# Side-chain changes in a minibinder against a Halorussus KaiC-like protein

The site on this KaiC-like domain-containing protein from Halorussus poses a problem of mixed chemistry. Its largely helical surface sets a few hydrophobic side chains among small polar groups and long charged ones. A binder has to cover the nonpolar parts while compensating the polar groups for any water it displaces.

The target sequence is: MPETTDGPAFSLDPGEQALVSVPSMGSPLNALPDDAFENLLVVSATAAPGKVESLVERRGGDPQKVGVVPVTGSPTEYDGPLWTTDPVDPSDLTGISIRLSKAMEYVMRGGWVVVDNVNVLLMYGREEQVFRLFDSMVSNVRRKEACGAYCTVREAVTDETFGRFRDVCDRSISVE

The starting binder, of 63 residues, is: GPELTPEQEEVWEALRELYERLKGVLTDGDFFRLTNLIDSHGTDAFTPDDLEEYARRAIAAKQ

Folding the sequences together gives this model.
């Protein structure tokens, strides 16, 4: 019996890091397993915290268990139940790193970290600098034994860039 | 996740302030190395003064 369609879903083991190819439409949060929402940190380049809250609620998750690092040049006010860091401009790669590292204090072993769109970072930063940030993020999330999902629209990156980022991760996953 | 202690908050705030002050002087790489040190050893291994010393040494190394 078809339910409300969950998009294709995947799971990761604690500490496993995946480069995840996602469709260009919709939220990559729709691909997460239900248990990801028990302790979730989203580095959100594509959705303001209010939108993330709505997505969490539609999945039946508890927004109080979800945190957001809002990556945006046009931040909006947010007073809802998600905890959030101060927003950071997508061109401010070190600022992203600092917010993520602080936010990792709230991520337990087996929790999830999702970067919803690596392509946005590549739009605003030089590829080498973005790669250094990416490598640092993956290392930190792995060290916490958290599940890391780093989402990209496959068509928006070259094969060479994709391969470089994939090689830092443990898996490459495609969500139709 | 666990709530941060006031001491942990102080370290992260000190790092944020350091970055704002020195982001034209130190590179992204300098700051990535610092956040990696904090992440790998834990915030309880650092004080704000330790972060200032790191920055001082990193600046000196660019001379």
């Amino acid at each position: 019996m078809p339910e409300t369609t969950d998009g294709p879903a995947f799971s990761l083991d604690p500490g496993e890091q995946a480069l995840v190819s996602v469709p260009s439409m919709g939220s990559p949060l729709n691909a997460l397993p239900d248990d990801a929402f028990e302790n979730l940190l989203v580095v959100s380049a594509t959705a303001a915290p209010g939108k993330v809250e709505s997505l969490v609620e539609r999945r039946g998750g508890d927004p109080q268990k979800v945190g957001v690092v809002p990556v945006t040049g046009s931040p909006t006010e947010y007073d809802g139940p998600l905890w959030t860091t101060d927003p950071v401009d997508p061109s401010d790669l070190t600022g992203i790193s600092i917010r993520l590292s602080k936010a990792m204090e709230y991520v337990m072993r087996g929790g999830w970290v999702v970067v919803d769109n690596v392509n946005v970072l590549l739009m605003y930063g030089r590829e080498e600098q973005v790669f250094r940030l990416f490598d640092s993020m993956v290392s930190n999330v792995r060290r916490k034994e958290a599940c890391g999902a780093y989402c990209t629209v496959r068509e928006a990156v070259t094969d060479e860039t994709f391969g470089r980022f994939r090689d830092v991760c443990d898996r490459s996953i495609s969500v139709e | 996740g666990p709530e941060l202690t006031p001491e942990q908050e102080e370290v992260w705030e000190a790092l944020r302030e350091l970055y704002e002050r020195l982001k034209g002087v130190l590179t992204d790489g300098d700051f990535f190395r610092l956040t990696n040190l904090i992440d790998s050893h834990g915030t309880d291994a650092f004080t704000p003064d330790d972060l200032e010393e790191y920055a001082r040494r990193a600046i000196a190394a660019k001379q």

All structures and effects described here are computed predictions, unverified by experiment. Each step makes one mutation in the template, meaning the best binder so far.

1. Checked in silico, L15Y looks like a downgrade. L15, on the binder's first helix, rests against target I98, whereas the tyrosine variant cannot be placed reliably on the target. A longer, rigid ring with a hydroxyl probably fits poorly where two aliphatic side chains meet. The template keeps leucine.

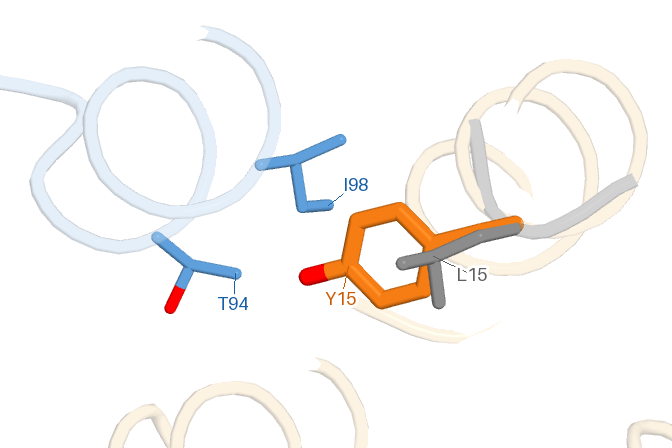
L15Y is overlaid on the earlier design's pose near target T94 and I98, with the old side chain gray, the new one orange and target residues blue. Only one of the repeated predictions is pictured each time, with dashes for its possible hydrogen bonds; the discussion ignores those that don't recur across predictions.

2. If F32Y is applied, predicted binding stays about flat. F32, on the second helix, contacts target L93, T94, S97, R132 and L133. Tyrosine keeps most of these, trading L93 for S136. Elsewhere, binder Y19 gains contact with target G95, while binder T35 and N36 lose their hydrogen bonds to the target. The patch seems to accept either ring, and F32 stays.

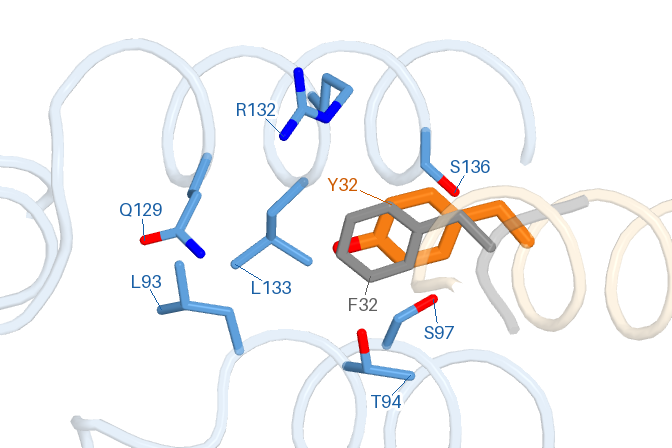
F32Y is shown with target L93, T94, S97, Q129, R132, L133 and S136.

3. The N36I variant is predicted to bind less avidly than the template. The amide of N36, on the second helix, hydrogen-bonds to target S136 and N140. Isoleucine's side chain can make neither bond, which may be why the variant has no dependable binding geometry. N36 is retained.

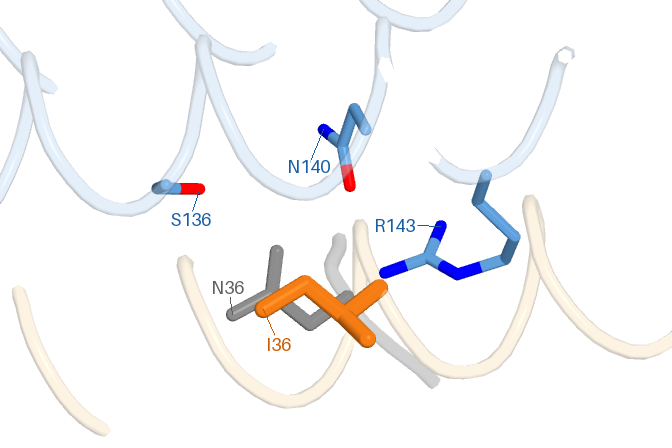
N36I is shown with target S136, N140 and R143.

4. Put simply, W12I is predicted to make the binder stick less tightly. W12, on the first helix, spreads across target S101, K102 and E105 and hydrogen-bonds to the glutamate. With isoleucine, the binder's placement becomes uncertain. A short, branched side chain presumably cannot cover the same surface, so tryptophan stays.

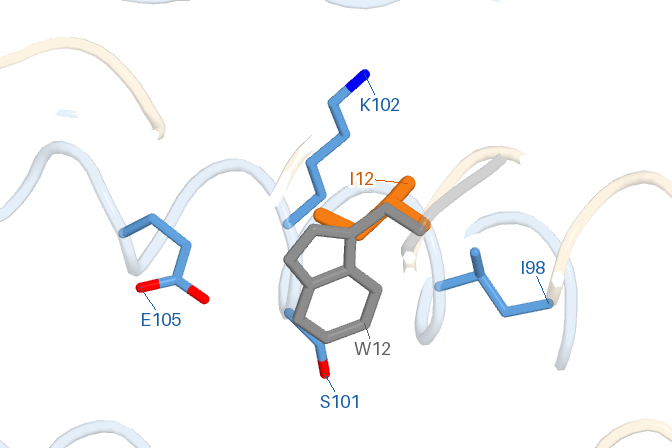
W12I is overlaid on the earlier design's pose beside target I98, S101, K102 and E105.

5. In the calculation, G29D looks like an upgrade. G29, early in the second helix, has no steady partner, but aspartate lies against target R132 and forms a salt bridge with it. That pairing apparently outweighs two losses: the contact of binder F32 with target T94, and the hydrogen bond from binder N36 to target N140. G29D joins the template.

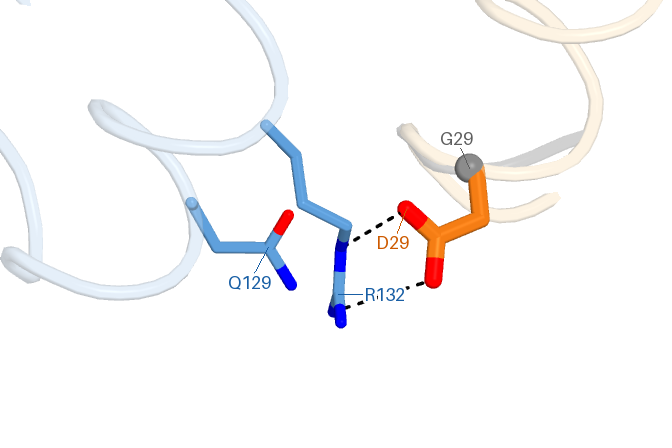
G29D is shown with target Q129 and R132.

6. With T43V, binding is expected to go up sharply. The residue sits in a binder loop and only grazes target E105 before and after, so the contacts do not explain the gain. Exchanging a hydroxyl for a methyl group might suit the binder's own packing, though that is conjecture. V43 is carried forward.

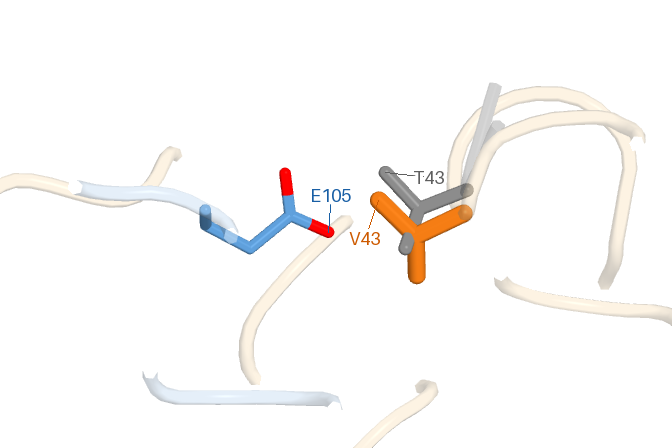
T43V is shown with target E105.

7. L15Y, now made alongside D29 and V43, is predicted to bind far less avidly than the template. Tyrosine reaches target I98 as leucine does, but binder T35 loses its own contact with I98, while binder F32 regains target T94. The larger ring may disturb the close fit around I98, which would also account for its behavior in the starting design. L15 remains.

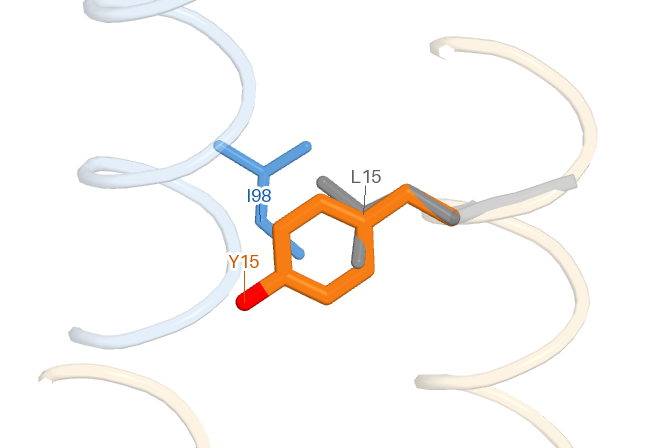
L15Y is shown with target I98.

8. L4I loosens the binder's predicted hold. In the N-terminal loop, both isomers lie against target K102, E105 and Y106, although nearby binder P2 moves from target Y106 to M108. Branching closer to the backbone may shift the loop into a less favorable position. The template keeps L4.

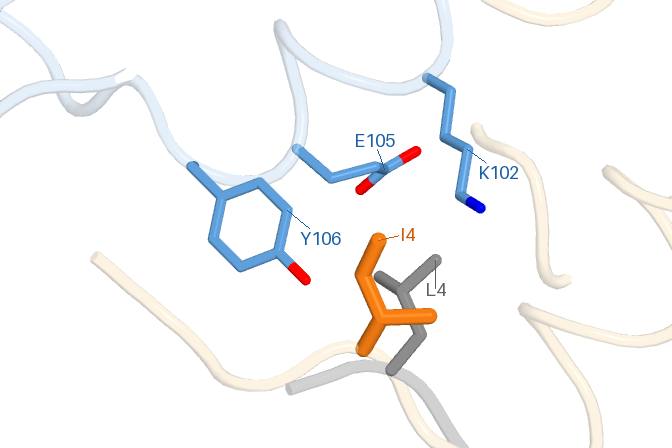
L4I is shown with target K102, E105 and Y106.

9. Modelled on the template, D29R looks like a large downgrade. The salt bridge to target R132 disappears, and a positive charge now sits close to that arginine. Attraction has probably become repulsion, and renewed contact between binder F32 and target T94 does not compensate. D29 stays.

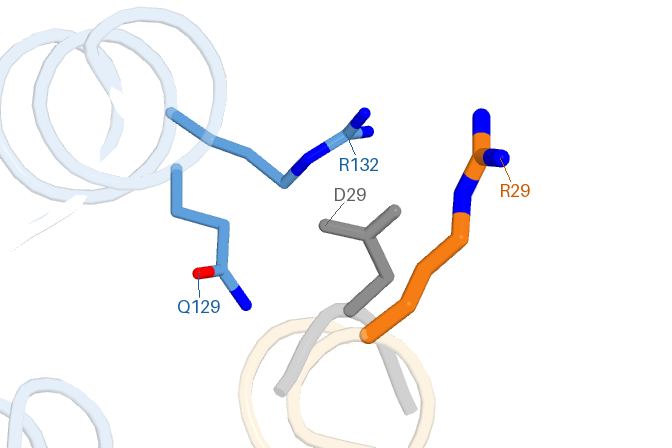
D29R is shown with target Q129 and R132.

10. If W12Q is introduced, computed binding falls steeply. In this template, W12 covers target S101, K102 and E105 without its earlier hydrogen bond, and the glutamine variant finds no convincing position. Glutamine can donate a hydrogen bond but lacks the broad ring face, suggesting that packing is what matters here. W12 is kept.

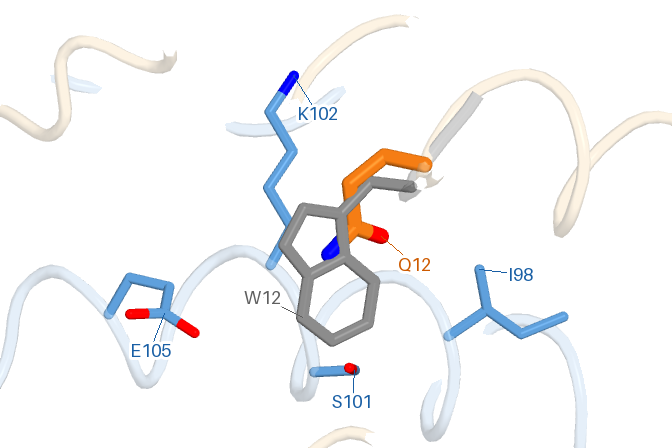
W12Q is shown with target I98, S101, K102 and E105.

11. The W12R variant is expected to bind far more weakly than the template. It gives up the indole lying across target S101, K102 and E105, and no trustworthy arrangement of the complex emerges. Arginine could in principle pair with E105, but its flexibility and the nearby positive charge of K102 probably count against it. The template is unchanged.

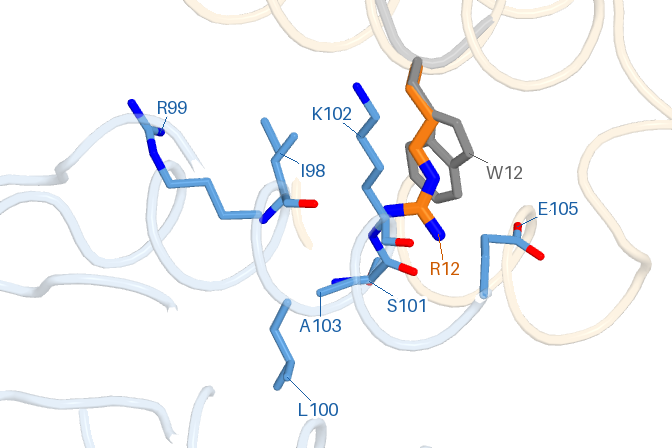
W12R is overlaid on the earlier design's pose, with target residues including I98, S101, K102 and E105.

12. S40E is predicted to make the binder stick more tightly. In the template, S40 on the second helix hydrogen-bonds to target R143, and glutamate instead lies against that arginine. No salt bridge is seen, but a longer side chain and a negative charge near a positive one could both help. E40 enters the template.

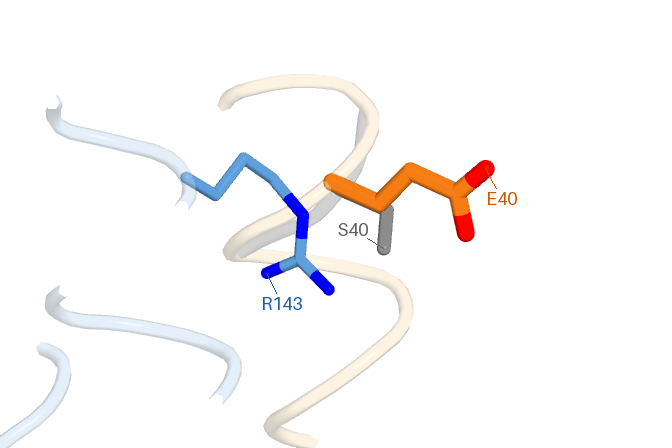
S40E is shown with target R143.

13. Tested computationally, D29E looks like a downgrade. Both acids touch target R132 and form a salt bridge with it, so the contacts leave the difference unexplained. The extra methylene may add flexibility that must be paid for on binding. Aspartate is retained.

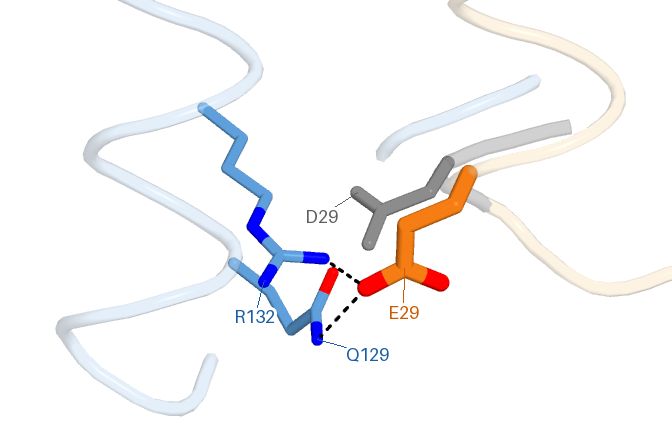
D29E is shown with target Q129 and R132.

14. With W12Y, predicted binding stays roughly level. Tyrosine covers the same target residues, S101, K102 and E105, and adds hydrogen bonds to E105 and the S101 backbone. Binder T35 gains packing against target S97, while binder N36 loses its bond to target N140. Given the results with isoleucine, glutamine and arginine, an aromatic face seems to be the requirement. With no clear gain, W12 stays.

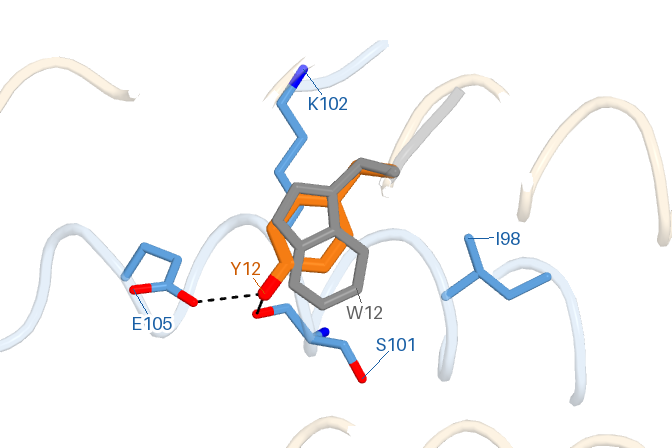
W12Y is shown with target I98, S101, K102 and E105.

15. The D39A variant is predicted to bind more avidly than the template. D39, on the second helix, touches and hydrogen-bonds to target N140 and forms a salt bridge with target R143. Alanine keeps only the packing against N140. Those polar bonds may not repay the cost of stripping water from a carboxylate, particularly with binder E40 next door, and alanine also favors a helix. A39 is carried forward.

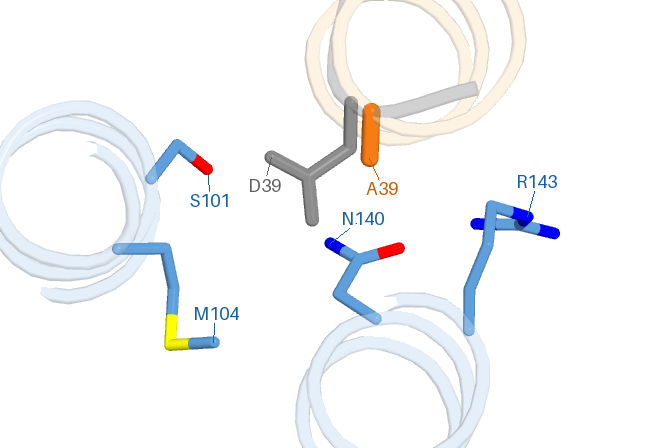
D39A is shown with target S101, M104, N140 and R143.

16. F32R is expected to make the binder stick less tightly. Phenylalanine sits against target L93, S97, R132 and L133, whereas arginine touches only R132 and S136 and brings like charges together. Binder L4 and D29 also lose packing against target K102 and R132 respectively, and binder T35 loses its hydrogen bond to target S97. Lost leucine contacts and charge repulsion probably both contribute. F32 is kept.

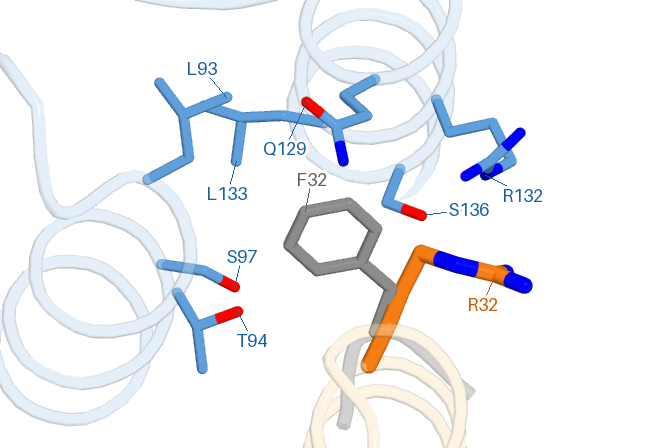
F32R is shown with target L93, T94, S97, Q129, R132, L133 and S136.

The best design overall is G29D/D39A/S40E/T43V, which has a confidently modelled interface and is predicted to bind far better than the start.

Its sequence is: GPELTPEQEEVWEALRELYERLKGVLTDDDFFRLTNLIAEHGVDAFTPDDLEEYARRAIAAKQ

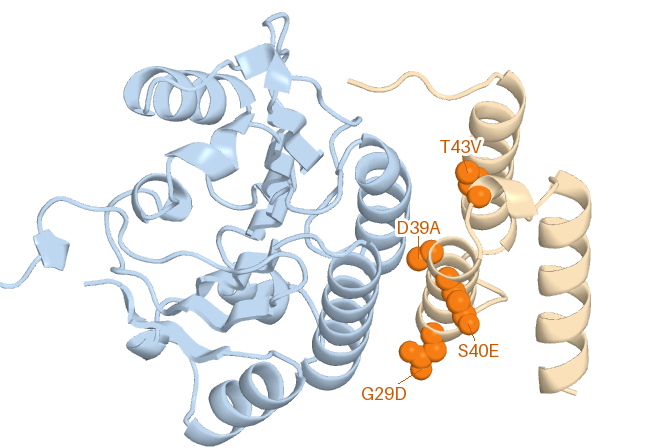
The whole final complex is shown with the target pale blue, the binder pale orange and the side chains that differ from the start as orange spheres.

Against this target, the predictions favor two aromatic anchors: binder position 12 across target S101, K102 and E105, and position 32 on the patch around target L93 and L133. Tyrosine serves about as well as tryptophan at the first and phenylalanine at the second. Leucine is preferred at binder position 15, against target I98, and at position 4 in the loop. Binder N36 supplies an amide for target S136 and N140. Binder E9, Y19, D28 and T35 make further polar contacts, though their importance is untested.

The target's arginines are best matched by well-placed acids, with aspartate at binder position 29 for R132 and glutamate at 40 for R143. Yet alanine is favored over a salt-bridging aspartate at 39, and valine over threonine at 43 despite little target contact. In the binder, the predictions argue against nonaromatic replacements at 12, tyrosine at 15, isoleucine at 4 or 36, the longer acid at 29, and a positive charge at 29 or 32 facing target R132.